# Reading a nanobody interface on an Onchocerca protein

The target is a P4Ha_N domain-containing protein from Onchocerca, possibly a single domain of it: MTTDWNKVVKIMRSNSADDIIRNVTRQRAIKRISYPTEEDLSGAVIGLLRLQDTYQMDTKDIAEGKILNSQMRTIALTAGDCFEIGRAAYYANDYYHTVMWMQEARERVEKEVTPTANLEDILEYLAFSLYKQGNLKRALLLTDELYRMSKSFIIEFFFLFFFFLRNNS

The starting binder is a nanobody (VHH) of 116 residues: QVQLVESGGGLVRTGGSLRLSCAASGSILRHRTVKWYRQAPGLQREWIATITGTGRTKYASSVEGRFTGSRENEETVYLYLNNLEPEDTAVYYCEVFIPFLDRSYWGQGTQVTVSS

In silico complex, binder last:
């Protein structure tokens, strides 16, 4: 589990994607000797998302270790890995990929004996990103689910806000 | 209203230890990723640790092996500072991002001073 990002990078470097990955990681060559930071991991995730877009790769296939039409499988991602990819997409204002990766994180966390991501955290990013995309129906449904889990005043406010928007638009 | 409060800073000798706390009212921190930063005089604010909602942690290389983050209850996130050195002298901040509010919230900071 502690090598989860390295697994994603290894998956993305398999097959014929090497030239594009090499171009994406070129900016990091200046700091070859520098130690890993959270910023370095975010940059690698942004590169992954660009490759996903470029090659129209399915989120579930990437998460299962299926890279492009390769017959070889690589290491599958955890819910925590998917969540971190989605969170990095969110900070880049990429709500499309945020939704895709948070949906994958949600599905995987339900199958994990020891969860690697928090379901409420996943749903909060997912619901708000769907709202940002204009999908009020799904945002409302997920916010209702969140409210039942936590009873938070923030979540209650946004449930009512989304309900109002849906019913008065 | 979202307010974070850091505490636990102080003056300590080289090699000493401190426990910092990041607290918020309600359930604001219970499931959310919390980050720790520090800022020494005249320097830029520096990321040092991340503690996820499930309690998984990541650290900057400058503090890895010496600092430990943990979640011990639903309202508070801790950062244990061990083997402190004068270079660790800084104001320490915690931060949480709340997606529904689309913004980060910071505490006021707690001062850590490490003397020779």

The site is mostly helical. It includes a tyrosine-rich stretch (Tyr90, Tyr91, Tyr125), an acidic cluster (Glu120, Asp121, Glu124) near Arg87, a hydrophobic patch (Phe128, Leu146, Ile154, Ile155, Phe158) and a loop carrying Thr116 and Asn118. All three nanobody binding loops, CDR1 to CDR3, reach it.

All structures and binding effects here are computed, and none has been tested by experiment. Each mutant is made from and compared with the best design so far, called the reference. Mutations are always in the binder, which is numbered sequentially rather than by an antibody scheme.

## Aspartate 102 to tyrosine

Asp102 in CDR3 hydrogen-bonds to the target's Tyr90 and rests against Phe128. What happens with an aromatic ring here?

Prediction: The modelled interface deteriorates. Tyr102 packs against Tyr90 and bonds to the target's Asn93, while the binder's Pro99 gains contact with Tyr90. These gains apparently do not repay the loss of both original contacts.

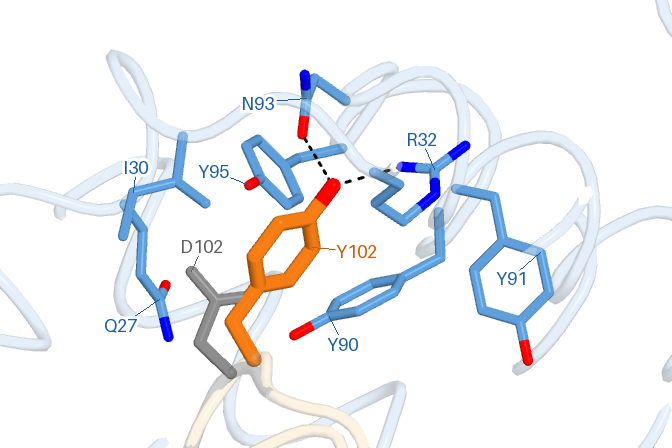
Aspartate 102 to tyrosine near the target's Tyr90, Asn93 and Tyr95, with the old side chain gray, the new one orange and target residues blue. In every panel, a dashed line is a polar contact in that particular model; the text goes by what most predictions agree on, which may be fewer bonds.

## Phenylalanine 100 to isoleucine

Phe100 in CDR3 touches the target's Glu124, Ala127, Phe128, Thr143, Leu146, Ile155, Phe158 and Phe162. How does a branched hydrophobic residue compare?

Prediction: The mutant comes out far behind. Ile100 reaches only Ile155, Phe158 and Phe162, suggesting that it is too small to span the pocket.

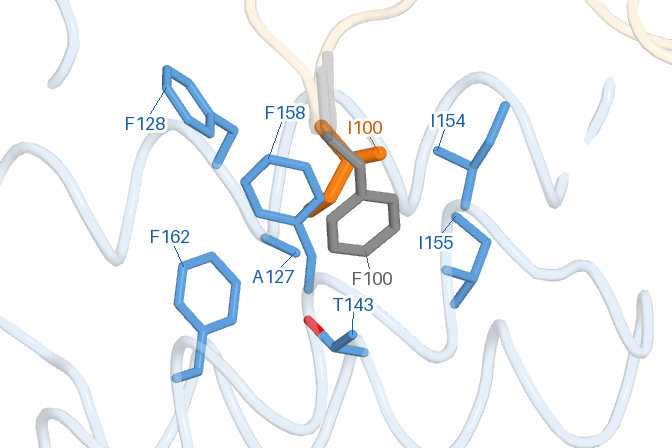
Phenylalanine 100 to isoleucine among the target's Phe128, Ile155, Phe158 and Phe162.

## Glycine 53 to serine

Gly53 in CDR2 only grazes the target's Asn118. What does adding a small side chain do?

Prediction: The modelled interface improves, and this mutant becomes the reference. Ser53 settles against Asn118, probably filling a small gap. Elsewhere, the binder's Phe100 gains a backbone hydrogen bond to Glu124, and its Tyr37 meets the target's Tyr35.

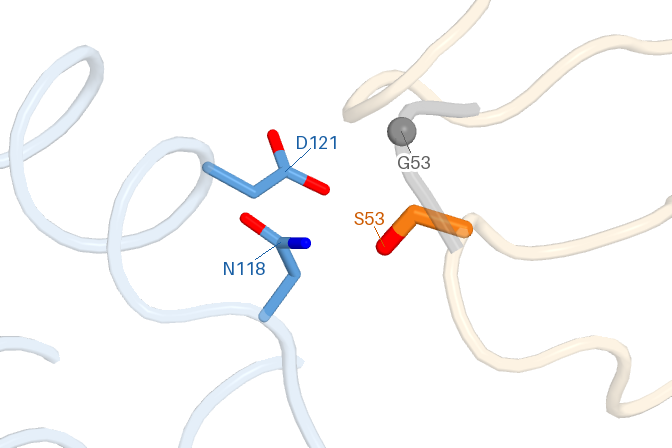
Glycine 53 to serine beside the target's Asn118 and Asp121.

## Leucine 101 to isoleucine

Leu101 in CDR3 lies against the target's Ile154 and Phe158. Does swapping it for its isomer matter?

Prediction: The interface deteriorates sharply in the model. Ile101 scarcely reaches either partner, and the binder's Phe100 loses its backbone bond to Glu124. Branching closer to the backbone may both shorten the side chain's reach and disturb the loop.

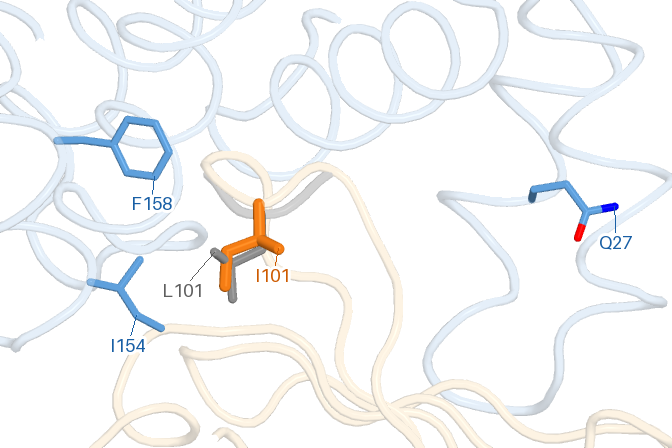
Leucine 101 to isoleucine next to the target's Ile154 and Phe158.

## Threonine 33 to isoleucine

Thr33 in CDR1 makes faint contact with the target's Arg87 and Asp121. How does a nonpolar residue fare among these charges?

Prediction: The mutant comes out ahead and replaces the reference. Ile33 packs against the target's Phe83 and Arg87, and the binder's Ser53 now touches Asp121. Arginine has a hydrocarbon stem, which plausibly offers isoleucine a suitable surface.

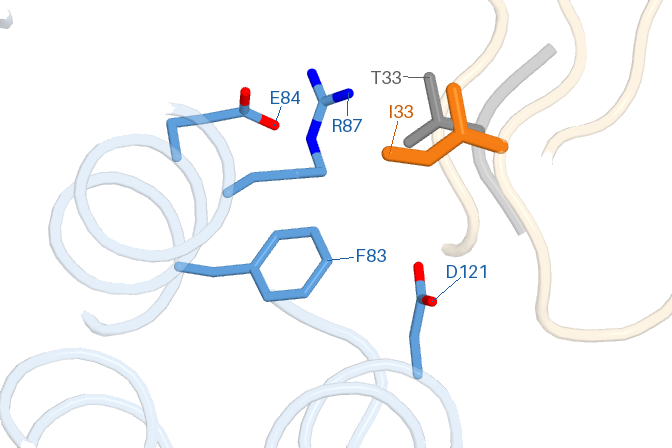
Threonine 33 to isoleucine near the target's Phe83, Arg87 and Asp121.

## Lysine 35 to glycine

Lys35, at the end of CDR1, sits close to another positive charge, the target's Arg87. What follows from removing its side chain?

Prediction: The modelled interface deteriorates greatly. Gly35 makes no lasting contact, and the binder's Ser53 loses Asp121. The binder's Lys58 pairs with Glu84 but also approaches Arg87. The contacts do not explain so large a drop, though glycine may loosen the strand beneath the loops.

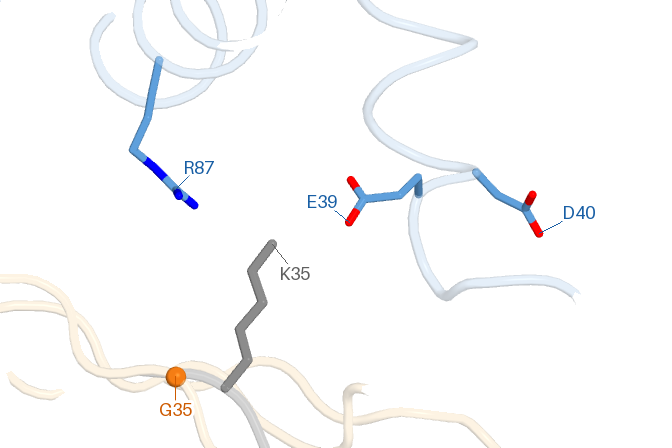
Lysine 35 to glycine with the target's Glu39, Asp40 and Arg87.

## Phenylalanine 97 to tyrosine

Phe97 in CDR3 nestles against the target's Arg32, Tyr90, Tyr91 and Tyr125. What does an added hydroxyl change?

Prediction: This mutant falls behind. Tyr97 keeps all three tyrosine contacts and hydrogen-bonds to Tyr90, but the binder's Asp102 loses its own bond to that residue. The backbone bond from the binder's Leu101 to the target's Gln27 also goes. The hydroxyl may simply displace existing interactions.

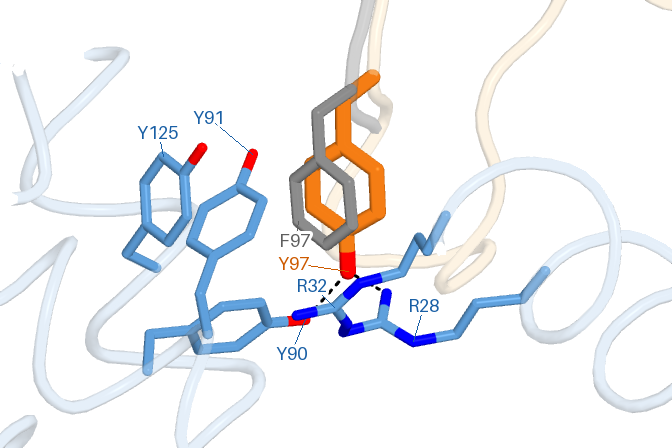
Phenylalanine 97 to tyrosine among the target's Tyr90, Tyr91 and Tyr125.

## Phenylalanine 100 to methionine

Phe100 now fills the hydrophobic pocket while its backbone bonds to the target's Glu124. How does a flexible chain compare with the ring?

Prediction: The mutant trails the reference by a wide margin. Met100 touches only Glu124, Phe128, Thr143 and Phe158, and the backbone bond disappears, as do several contacts elsewhere. Methionine has length but probably lacks the breadth this pocket favors.

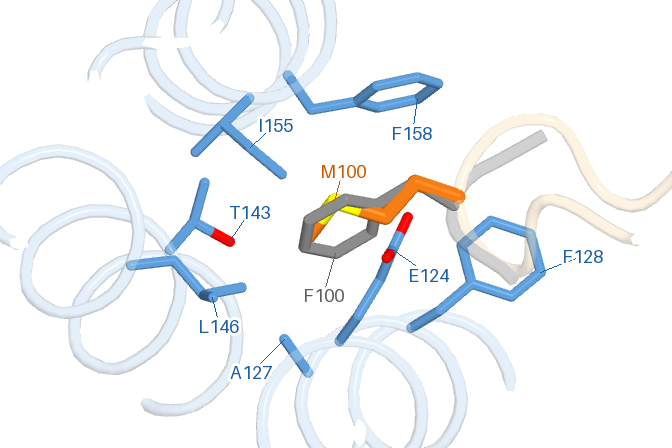
Phenylalanine 100 to methionine with the target's Glu124, Phe128, Thr143 and Phe158.

## Proline 99 to alanine and aspartate 102 to glutamine

In CDR3, Pro99 rests on the target's Glu124 and Tyr125. Asp102 bonds to Tyr90, forms a salt bridge with the target's Arg32, and touches Gln27 and Phe128. What happens when both change?

Prediction: The modelled interface improves, and both mutations enter the reference. Ala99 makes backbone hydrogen bonds to Tyr90 and Glu124; unlike proline, it has an amide hydrogen to donate. Gln102 gives up the salt bridge but packs against Tyr90 and Phe128 and bonds to Tyr95. The binder's Ile28 gains Phe153, while a few other packing contacts lapse. The new hydrogen bonds may explain the gain, but neither mutation can be credited alone.

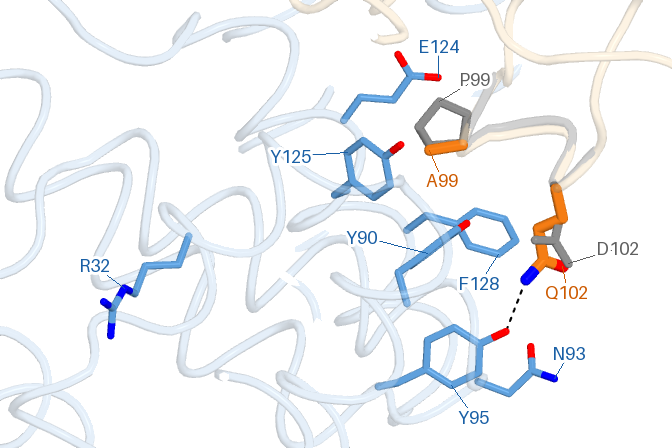
Proline 99 to alanine and aspartate 102 to glutamine near the target's Tyr90, Tyr95, Glu124 and Phe128.

## Threonine 50 to isoleucine

Thr50 in CDR2 now just brushes the target's Glu38. What does a larger, nonpolar residue do here?

Prediction: The modelled interface is essentially unchanged, so the reference keeps threonine. Ile50 does pack against Glu38, but hydrophobic contact with a carboxylate-bearing side chain probably offers little.

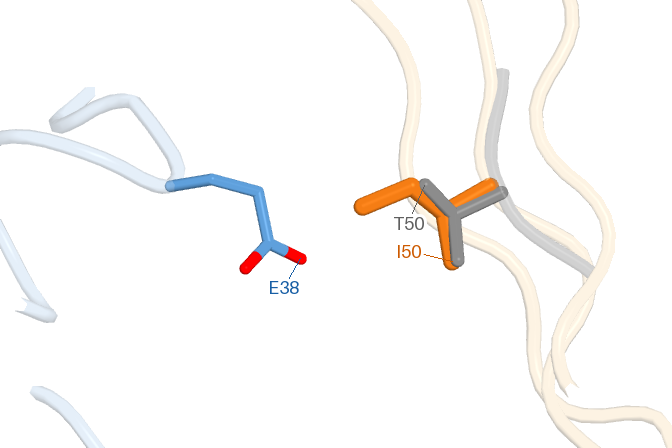
Threonine 50 to isoleucine beside the target's Glu38.

## Glutamine 102 to phenylalanine

Gln102 lies against the target's Tyr90 and Phe128 and bonds to Tyr95. How does phenylalanine fare among these rings?

Prediction: It comes out far behind, and modelling finds no reliable arrangement for the complex. New contacts therefore cannot be read. Together with the tyrosine mutant, this suggests that the position suits a slimmer polar side chain.

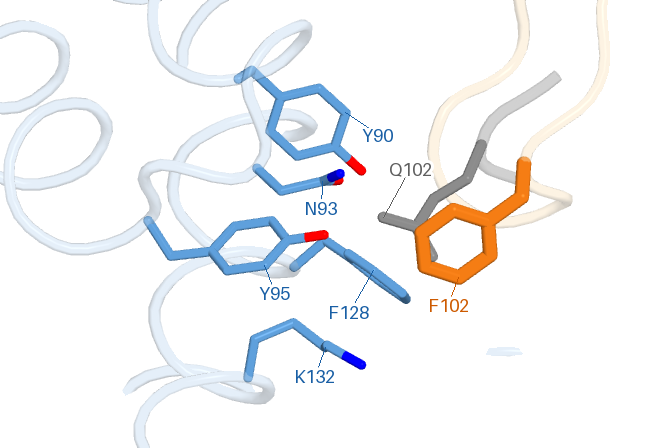
Glutamine 102 to phenylalanine, overlaid on the earlier pose with the target's Tyr90, Tyr95 and Phe128.

## Serine 27 to glutamine

Ser27 in CDR1 skims the target's Ser152. Does a longer polar side chain make a difference?

Prediction: The two designs come out about level, and the reference stands. Gln27 only brushes the target's Ser150 and Ser152, so it likely remains mostly in solvent.

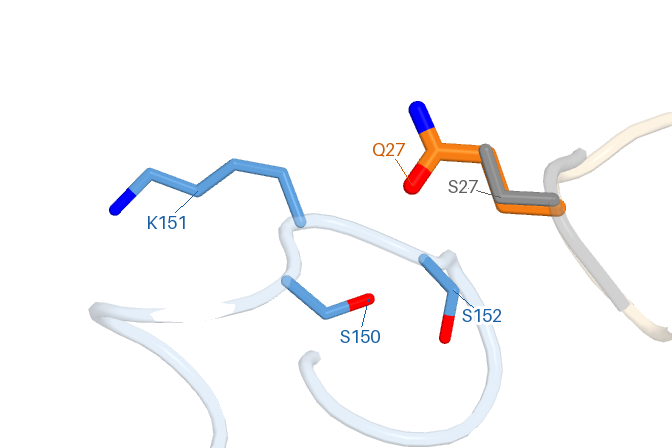
Serine 27 to glutamine near the target's Ser150, Lys151 and Ser152.

## Arginine 32 to tyrosine

The binder's Arg32, in CDR1, forms a salt bridge with the target's Glu124. What happens with a neutral hydrogen-bond donor instead?

Prediction: The modelled interface deteriorates markedly. Tyr32 both touches Glu124 and bonds to it, yet this seems a poor substitute for a positive charge facing the acidic cluster.

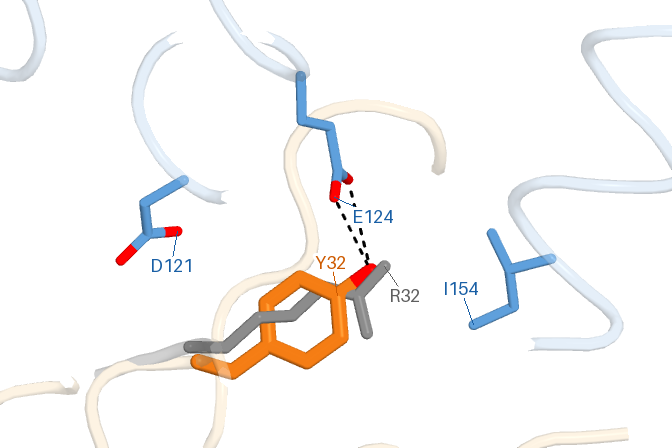
Arginine 32 to tyrosine with the target's Asp121, Glu124 and Ile154.

## Arginine 32 to methionine

The reference still pairs its Arg32 with the target's Glu124. What about a similarly flexible side chain without the charge?

Prediction: This mutant lands far behind, with a binding pose too uncertain to interpret. Both replacements remove the salt bridge, which supports the inference that the charge matters.

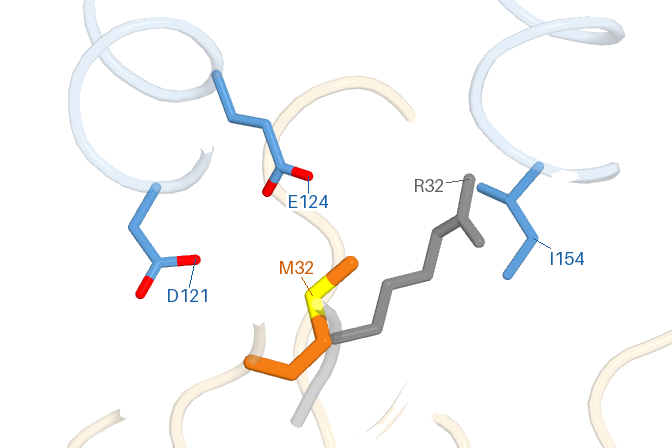
Arginine 32 to methionine with the target's Asp121, Glu124 and Ile154.

## Phenylalanine 100 to isoleucine beside Ala99

Now next to Ala99, Phe100 still occupies the pocket and bonds through its backbone to the target's Glu124. How does isoleucine fare in this altered loop?

Prediction: The modelled interface again deteriorates steeply, and the binder shifts. Ile100 touches only Glu124, Phe128, Ile154 and Phe158. Binder residues 99 and 100 lose their backbone bonds to Glu124, and Ile28 leaves the target's Phe153. The ring apparently helps seat the whole loop.

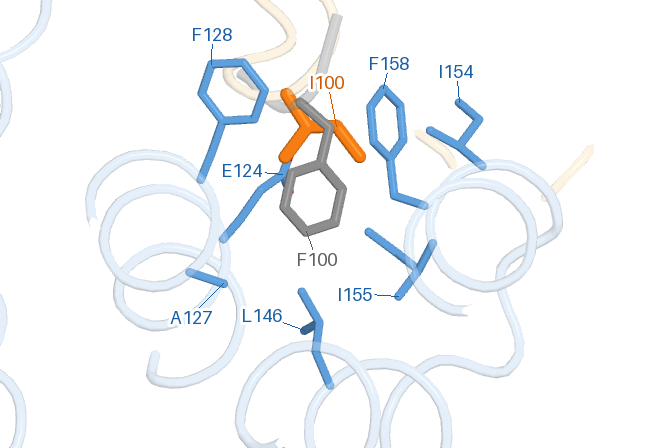
Phenylalanine 100 to isoleucine near the target's Glu124, Phe128, Ile154 and Phe158.

## Serine 27 to threonine and arginine 56 to glutamate

Ser27 in CDR1 lightly touches the target's Ser152, and Arg56 in CDR2 lightly touches Thr116. What is the effect of this pair, which includes a charge reversal?

Prediction: There is little change, and neither mutation is kept. Thr27 grazes Ser150 and Ser152, while Glu56 has no stable partner. Both positions appear peripheral.

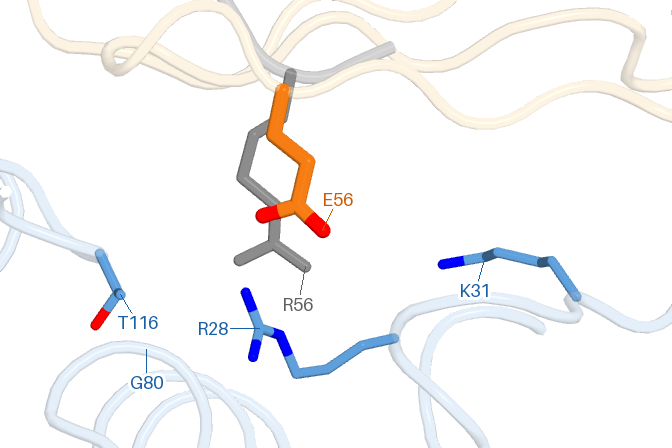
Arginine 56 to glutamate with the target's Arg28, Lys31 and Thr116.

## Serine 53 to aspartate

Ser53 rests against the target's Asn118. What does a negative charge do at this CDR2 position?

Prediction: The mutant comes out well behind, by a large margin, and the pose moves. Asp53 forms a salt bridge with the target's Arg87 but lies near Glu84 and Asp121. The binder's Thr54 loses Asn118, and its Gln102 loses Tyr90. Repulsion from the two acids probably outweighs the new pairing.

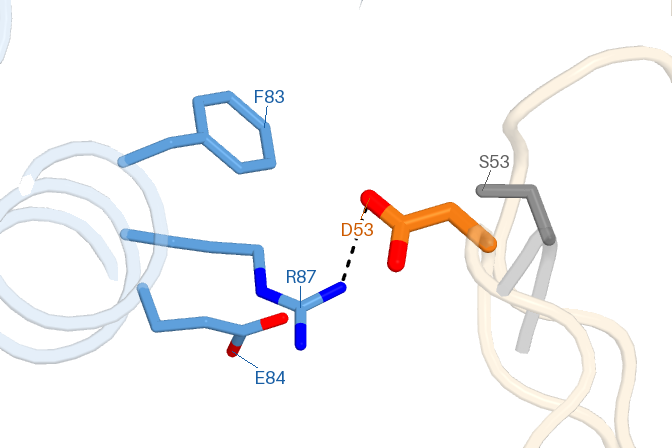
Serine 53 to aspartate near the target's Phe83, Glu84 and Arg87.

## Phenylalanine 100 to leucine and leucine 101 to isoleucine

Phe100 sits in the target's hydrophobic pocket, with Leu101 alongside on Ile154 and Phe158. What happens when both take new aliphatic shapes?

Prediction: The modelled interface deteriorates. Leu100 keeps only its contact and backbone bond with Glu124, and Ile101 merely skims Phe128. The binder's Ile33 regains Phe83, but Ile28, His31 and Ala99 each lose an interaction. Withdrawal from the hydrophobic patch is the likely cause, though the blame cannot be divided between the mutations.

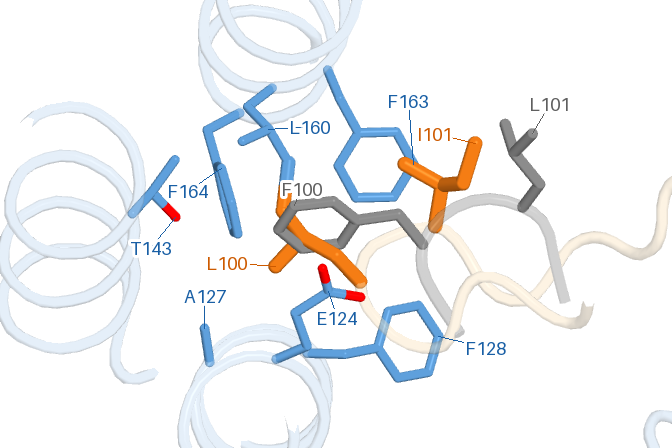
Phenylalanine 100 to leucine and leucine 101 to isoleucine with the target's Glu124, Ala127, Phe128 and Thr143.

## The resulting design

The best design overall carries threonine 33 to isoleucine, glycine 53 to serine, proline 99 to alanine and aspartate 102 to glutamine. It comes out far ahead of the start in the prediction, and its interface is modelled with confidence.

Its sequence is: QVQLVESGGGLVRTGGSLRLSCAASGSILRHRIVKWYRQAPGLQREWIATITSTGRTKYASSVEGRFTGSRENEETVYLYLNNLEPEDTAVYYCEVFIAFLQRSYWGQGTQVTVSS

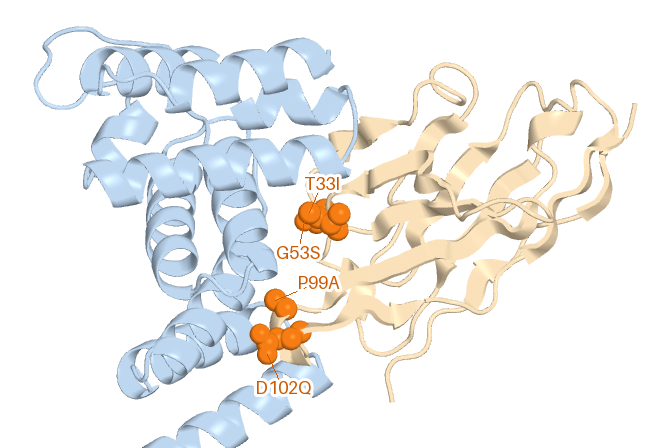
The final complex, with the target pale blue, the binder pale orange and side chains that differ from the start shown as orange spheres.

## What this target wants from a binder

The predictions favor a CDR3 that fits the hydrophobic patch closely: a phenylalanine ring at 100 in the pocket, and leucine at 101 against the target's Ile154 and Phe158. Phenylalanine is also preferred to tyrosine at 97. Alanine 99 and glutamine 102 are favored as a pair, with hydrogen bonds to the target's Tyr90, Tyr95 and Glu124.

Facing the acidic cluster, the models favor a positive charge at binder position 32. The binder's Arg30 and His31 also engage that cluster, though neither is varied here. Isoleucine at 33 suits the target's Arg87, and a small, neutral serine at 53 suits Asn118. Binder positions 27, 50 and 56 appear indifferent to the changes tried.

The predictions argue against aliphatic replacements at 100, isoleucine at 101, aromatic rings at 102, neutral residues at 32 and an acid at 53. They also disfavor glycine in place of Lys35, even though that lysine sits near a like charge.